Mutating a nanobody against a phage tail assembly chaperone

The target was a phage tail assembly chaperone protein (E, or 41 or 14) from an uncultured Caudovirales phage, possibly just one domain of it. The site was a mostly helical surface with adjoining loops, mixing charged and hydrophobic side chains. All structures and outcomes here came from a computational model, so they are plausible predictions that no experiment has checked.

Target sequence: MSRYVRTPSKIFTFDGDTITVTLKPLTALDLAQMSDLSTRAEEVRLMGDVLERNVLSVSGLKDADGNSIDVPTLCREAYFVHLAADIFKSLVELSQPANP

Starting nanobody: DVQLVESGGGLVQPGGSLRLSCAASGRTSSVGLMGWFRQAPGKEREFVVAINLLGRTKDAVSLEGRFTISRDNAKNTVYLQINSLRPEDTAVYYCASTERFFDLRLTSPSDYDYWGQGTLVTVSS

Numbering is sequential along each chain, with no antibody scheme. Initially, the binder's CDR1 lay by target His82 and Lys89, CDR2 by target Met34 and Phe88, and CDR3 around target Arg40 and Glu43. Each design was compared with the parent, meaning the best design up to that point.

1. With Gly55→Val in CDR2, binding was predicted to stay about the same. The glycine had only grazed target Gln96, and the valine made no lasting contact, so its extra bulk apparently had nothing to pack against. The parent was kept.

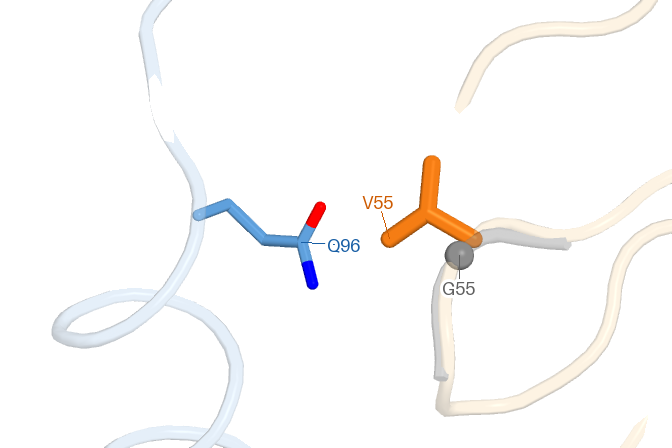
Gly55→Val near target Gln96, with the old side chain gray, the new one orange and target residues blue, as in all close-ups. In every panel, a dashed line is a polar contact in that particular model; only those that persist from model to model count as bonds in the text.

2. The computed affinity of Arg100→Tyr, in CDR3, came out behind the parent's. Arginine had formed a salt bridge with target Glu43, hydrogen-bonded to the Ser38 backbone and packed along Thr39, Arg40 and Glu43. Tyrosine retained only the packing on Arg40 and Glu43. New hydrophobic contacts elsewhere evidently could not offset the losses, and arginine stayed.

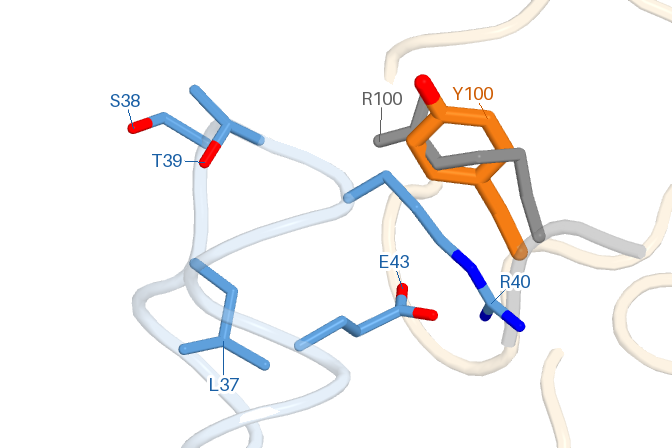
Arg100→Tyr with target Leu37, Ser38, Thr39, Arg40 and Glu43.

3. For Asp103→Ser in CDR3, the predicted verdict was an equivalent binder. Aspartate had brushed target Leu37, Ser38 and Glu43. Serine hydrogen-bonded to target Asp36 and, through its backbone, to Glu43, but binder Phe102 came off target Leu37. These changes may have cancelled out, and the mutation was not kept.

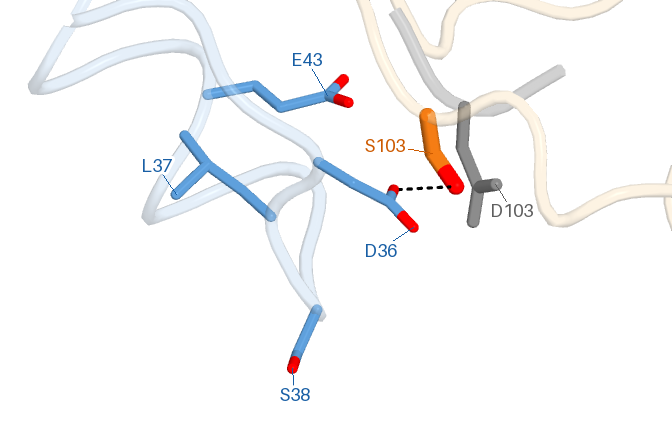
Asp103→Ser with target Asp36, Leu37, Ser38 and Glu43.

4. Ser29→Thr in CDR1 gave a predicted gain in affinity. Serine had packed against and hydrogen-bonded to target His82, whereas threonine hardly reached Asp86. Its neighbours did more: binder Thr28 now packed on target His82, and binder Ser30 packed against and hydrogen-bonded to target Asp86. The β-branched side chain may have helped by reseating the loop. This became the parent.

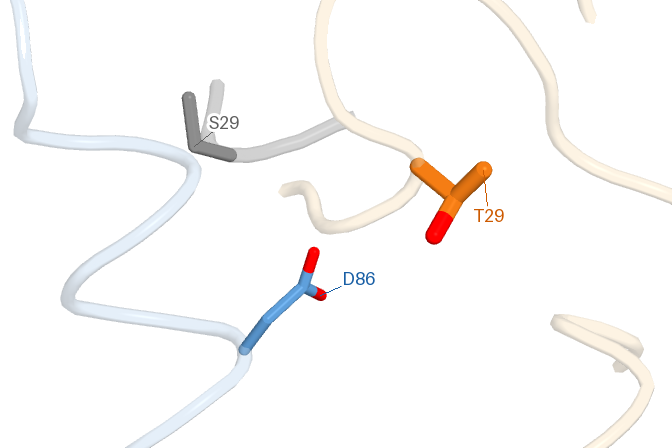
Ser29→Thr near target Asp86, with the old binder laid onto the new pose.

5. Thr28→Ser/Phe101→Tyr seemed to enhance affinity in the model. In CDR1, packing on target His82 dwindled to a light touch. In CDR3, tyrosine kept the backbone hydrogen bond to target Glu43 and the packing on Glu43 and Val44, but lost Met47 and Val81. These contacts did not explain the gain, and neither mutation could be credited alone. Both were carried forward.

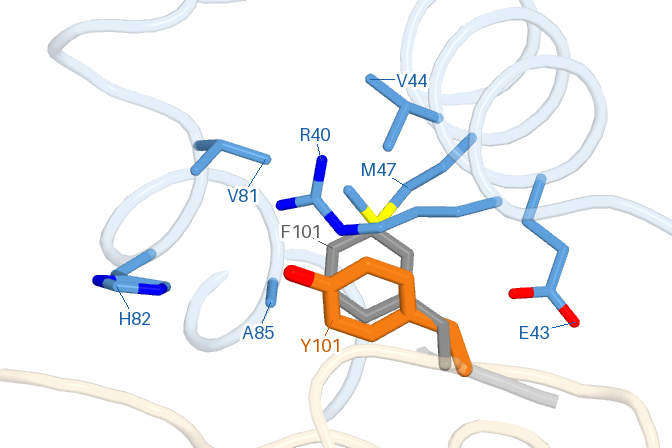
Phe101→Tyr with target Arg40, Glu43, Val44, Met47, Val81, His82 and Ala85.

6. When the reversion Thr29→Ser was applied, binding was expected to weaken. Serine regained its contacts with target His82, and other CDR1 hydrogen bonds appeared, but binder Ser30 lost its hold on target Ala85 and Asp86. This supported the idea that threonine worked by positioning its neighbour, and it was retained.

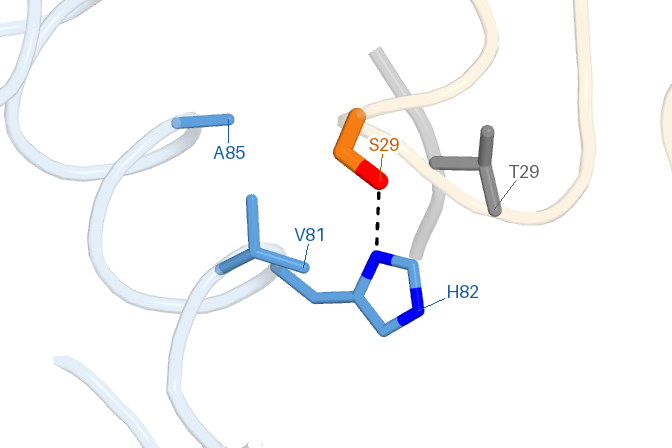
Thr29→Ser with target Val81, His82 and Ala85, the old binder laid onto the new pose.

7. The modelled affinity of Thr29→Ser/Tyr101→Leu came out about even with the parent's. This time serine only skimmed target Asp86 and Lys89, and binder Ser30 lost just its packing on target Ala85. Leucine preserved tyrosine's contacts and added target Met47. Since the reversion alone had hurt, leucine may have compensated, suggesting that position 101 did not strictly need a ring. The parent stood.

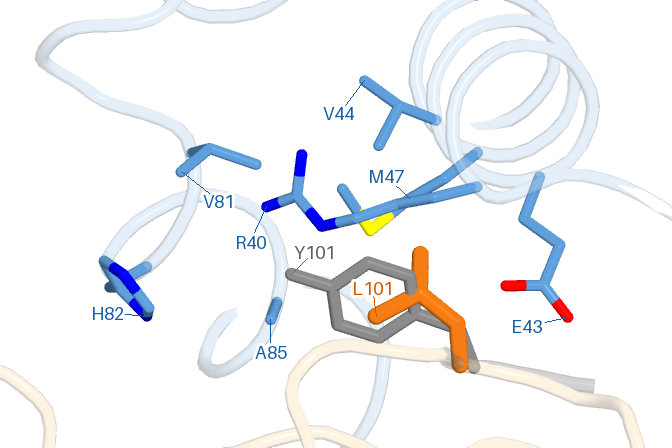
Tyr101→Leu with target Arg40, Glu43, Val44, Met47, Val81, His82 and Ala85.

8. For Ser28→Tyr, the predicted verdict was an improved binder. Serine had scarcely reached target His82, while tyrosine packed against both His82 and Phe14, plausibly because a large ring could span the gap to them. Binder Arg27 also gained a salt bridge with target Asp15, and binder Tyr101 a hydrogen bond to target Arg40. This became the parent.

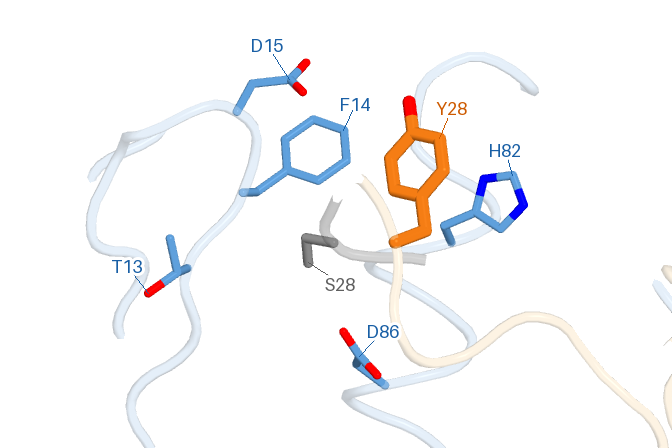
Ser28→Tyr with target Thr13, Phe14, Asp15, His82 and Asp86.

9. Phe102→Leu/Asp103→Trp in CDR3 gave a large predicted loss in affinity. Phenylalanine had packed on target Glu43, Met47 and Phe88, and both original residues had made backbone hydrogen bonds to Glu43. The model could not place this design reliably, so the new contacts were unknown. Losing the ring, adding a bulky tryptophan, or both could have been responsible, and neither was kept.

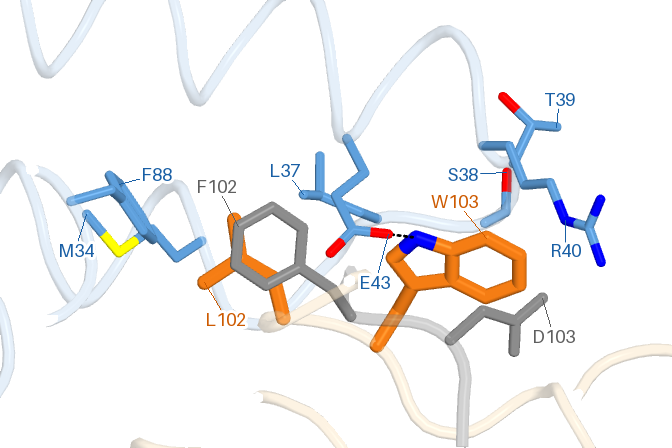
Phe102→Leu/Asp103→Trp with target Met34, Leu37, Ser38, Thr39, Arg40, Glu43 and Phe88.

10. Leu53→Phe/Glu99→Asp seemed to diminish computed affinity. In CDR2, phenylalanine covered the same target residues as leucine: Ala85, Phe88 and Lys89. In CDR3, aspartate kept the salt bridge and backbone hydrogen bond to target Arg40 but lost glutamate's hydrogen bond and packing with His82. It may have been too short to reach both, though the phenylalanine could also have contributed. The parent stayed.

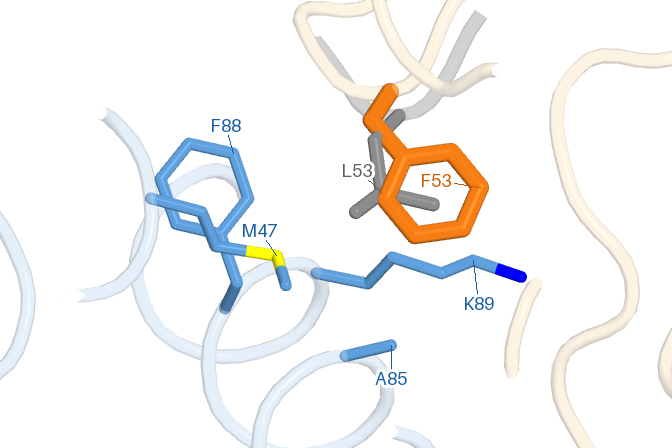
Leu53→Phe with target Met47, Ala85, Phe88 and Lys89.

11. With Glu99→Gly/Arg105→Gly in CDR3, binding was predicted to weaken sharply. Glycine at 99 gave up the link between target Arg40 and His82, leaving only faint contact with Arg40. Binder Arg105 had merely brushed target Leu37 and Ser38, and its replacement made no stable contact. The missing glutamate was the likelier cause, but two glycines might also have loosened the loop. Both were discarded.

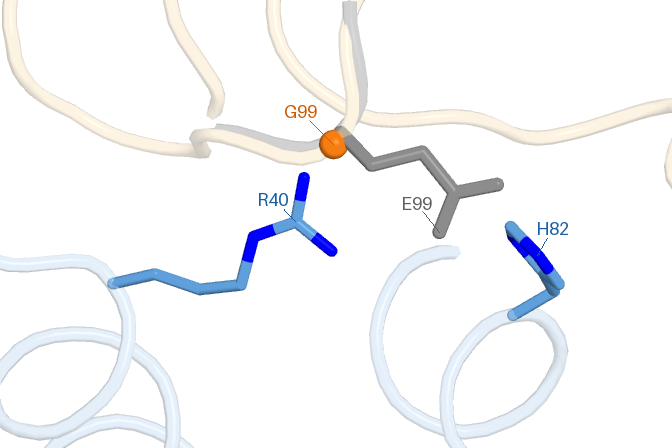
Glu99→Gly with target Arg40 and His82.

12. The predicted affinity of Phe102→Val came out far behind the parent's, with no dependable binding pose. As a single mutation, it showed how much the model relied on this phenylalanine. Valine is hydrophobic too, but was probably too short to fill the space by target Met47 and Phe88. Phenylalanine stayed.

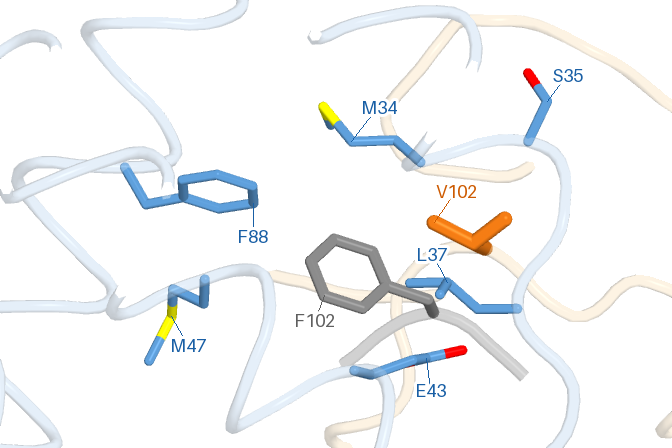
Phe102→Val with target Met34, Ser35, Leu37, Glu43, Met47 and Phe88.

13. For Tyr28→Trp, the modelled verdict was an equivalent binder. Tryptophan packed on target Phe14 and His82 just as tyrosine had, and binder Phe102 picked up target Met34. Either aromatic side chain apparently served here, with no benefit from the larger one, so tyrosine was retained.

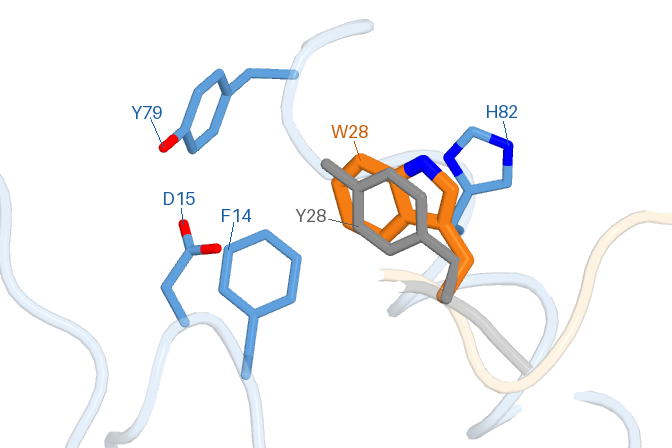
Tyr28→Trp with target Phe14, Asp15, Tyr79 and His82.

14. Arg100→Ser gave a large computed loss in affinity. A hydrogen bond to target Glu43 replaced arginine's salt bridge, its bond to the Ser38 backbone and all its packing. Together with the milder loss for tyrosine, which kept some packing, this suggested that both length and positive charge mattered. The parent was unchanged.

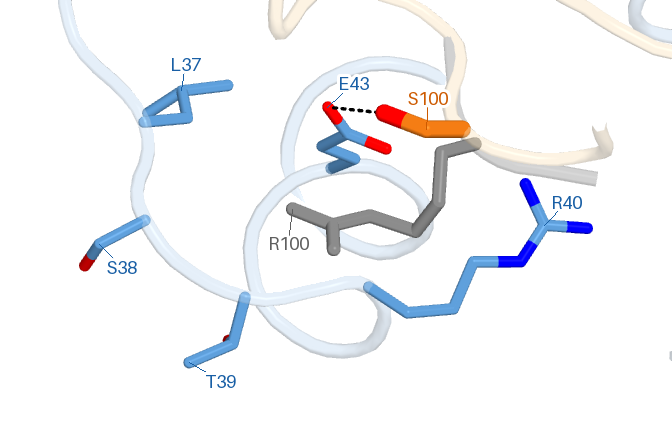
Arg100→Ser with target Leu37, Ser38, Thr39, Arg40 and Glu43.

15. Tyr101→Gln seemed to diminish predicted affinity greatly. Glutamine kept the backbone hydrogen bond to target Glu43 and reached Met47, but lost the hydrogen bond to Arg40 and the packing on Glu43 and Val44. Phenylalanine, tyrosine and leucine had all covered target Val44, so a polar amide probably suited this partly hydrophobic patch poorly. Tyrosine stayed.

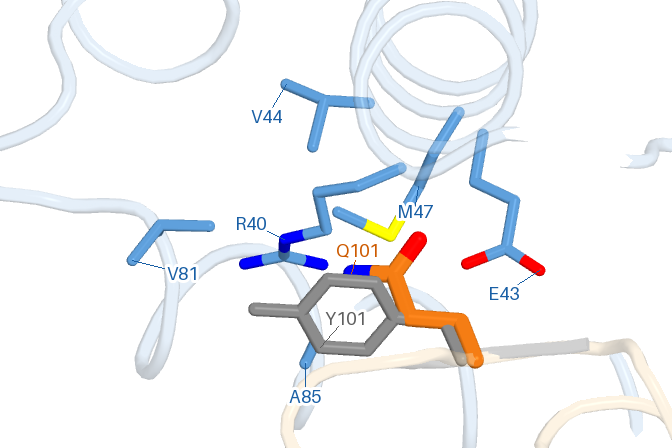
Tyr101→Gln with target Arg40, Glu43, Val44, Met47, Val81 and Ala85.

16. When Arg100→Thr/Phe102→Trp was applied, binding was expected to weaken severely, and no trustworthy pose emerged. Threonine could not supply arginine's salt bridge to target Glu43, and tryptophan may have been too large beside target Met47 and Phe88. Since shortening position 100 had already been costly alone, this said little about tryptophan itself. Neither was kept.

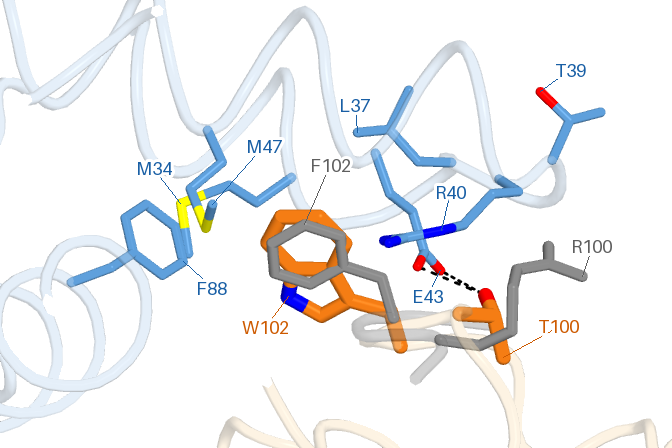
Arg100→Thr/Phe102→Trp with target Met34, Leu37, Thr39, Arg40, Glu43, Met47 and Phe88.

17. The computed affinity of Arg56→Met/Phe102→Val came out far behind the parent's, again without a reliable pose. In CDR2, arginine had hydrogen-bonded to the backbone of target Met34, a role methionine is poorly equipped for. Valine at 102 had caused a similar loss alone, so the effect of methionine remained unknown. The parent stood.

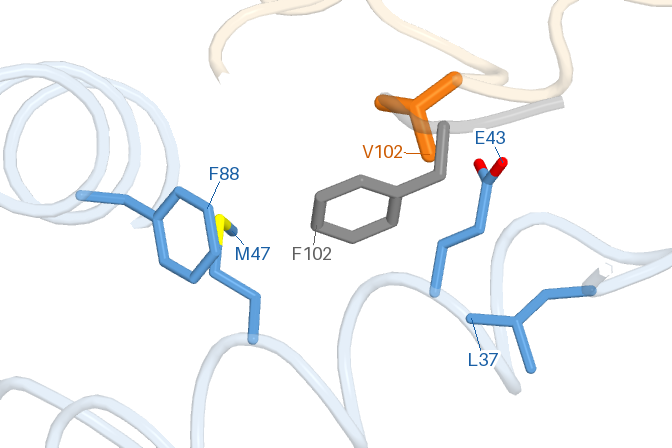
Phe102→Val with target Leu37, Glu43, Met47 and Phe88, the variant laid onto the earlier design's pose.

The best overall was design 8, which differed from the start by Thr28→Tyr/Ser29→Thr/Phe101→Tyr. It was predicted to bind far better than the starting nanobody, with a confidently modelled interface.

Final sequence: DVQLVESGGGLVQPGGSLRLSCAASGRYTSVGLMGWFRQAPGKEREFVVAINLLGRTKDAVSLEGRFTISRDNAKNTVYLQINSLRPEDTAVYYCASTERYFDLRLTSPSDYDYWGQGTLVTVSS

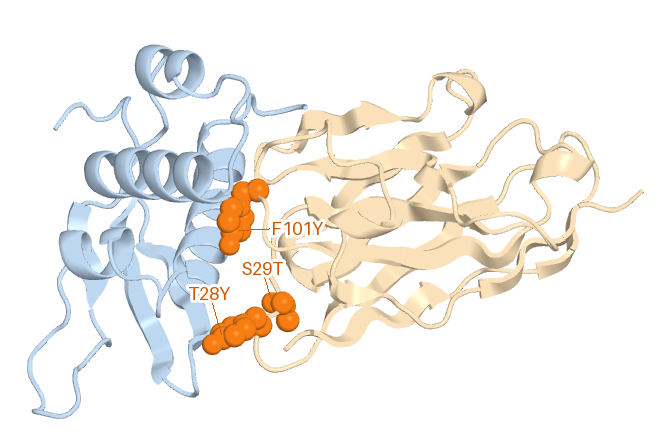
The whole final complex, with the target pale blue, the binder pale orange and side chains that differ from the start as orange spheres.

For this target, the predictions favored a CDR3 built around four binder positions: glutamate at 99 linking target Arg40 and His82, arginine at 100 pairing with target Glu43, tyrosine or perhaps another large hydrophobic residue at 101 over target Val44, and phenylalanine at 102 against target Met47 and Phe88. In CDR1, they favored tyrosine or tryptophan at 28 against target Phe14 and His82, and threonine at 29, apparently to hold binder Ser30 on target Asp86. Binder Leu53 and Leu54 added hydrophobic packing around target Phe88, though neither was tested alone.

Binder positions 55 and 103 tolerated valine and serine respectively, without benefit. The predictions argued against replacing binder Arg100 with neutral residues, putting glutamine at 101 or shrinking Phe102, and, less conclusively, against shortening Glu99.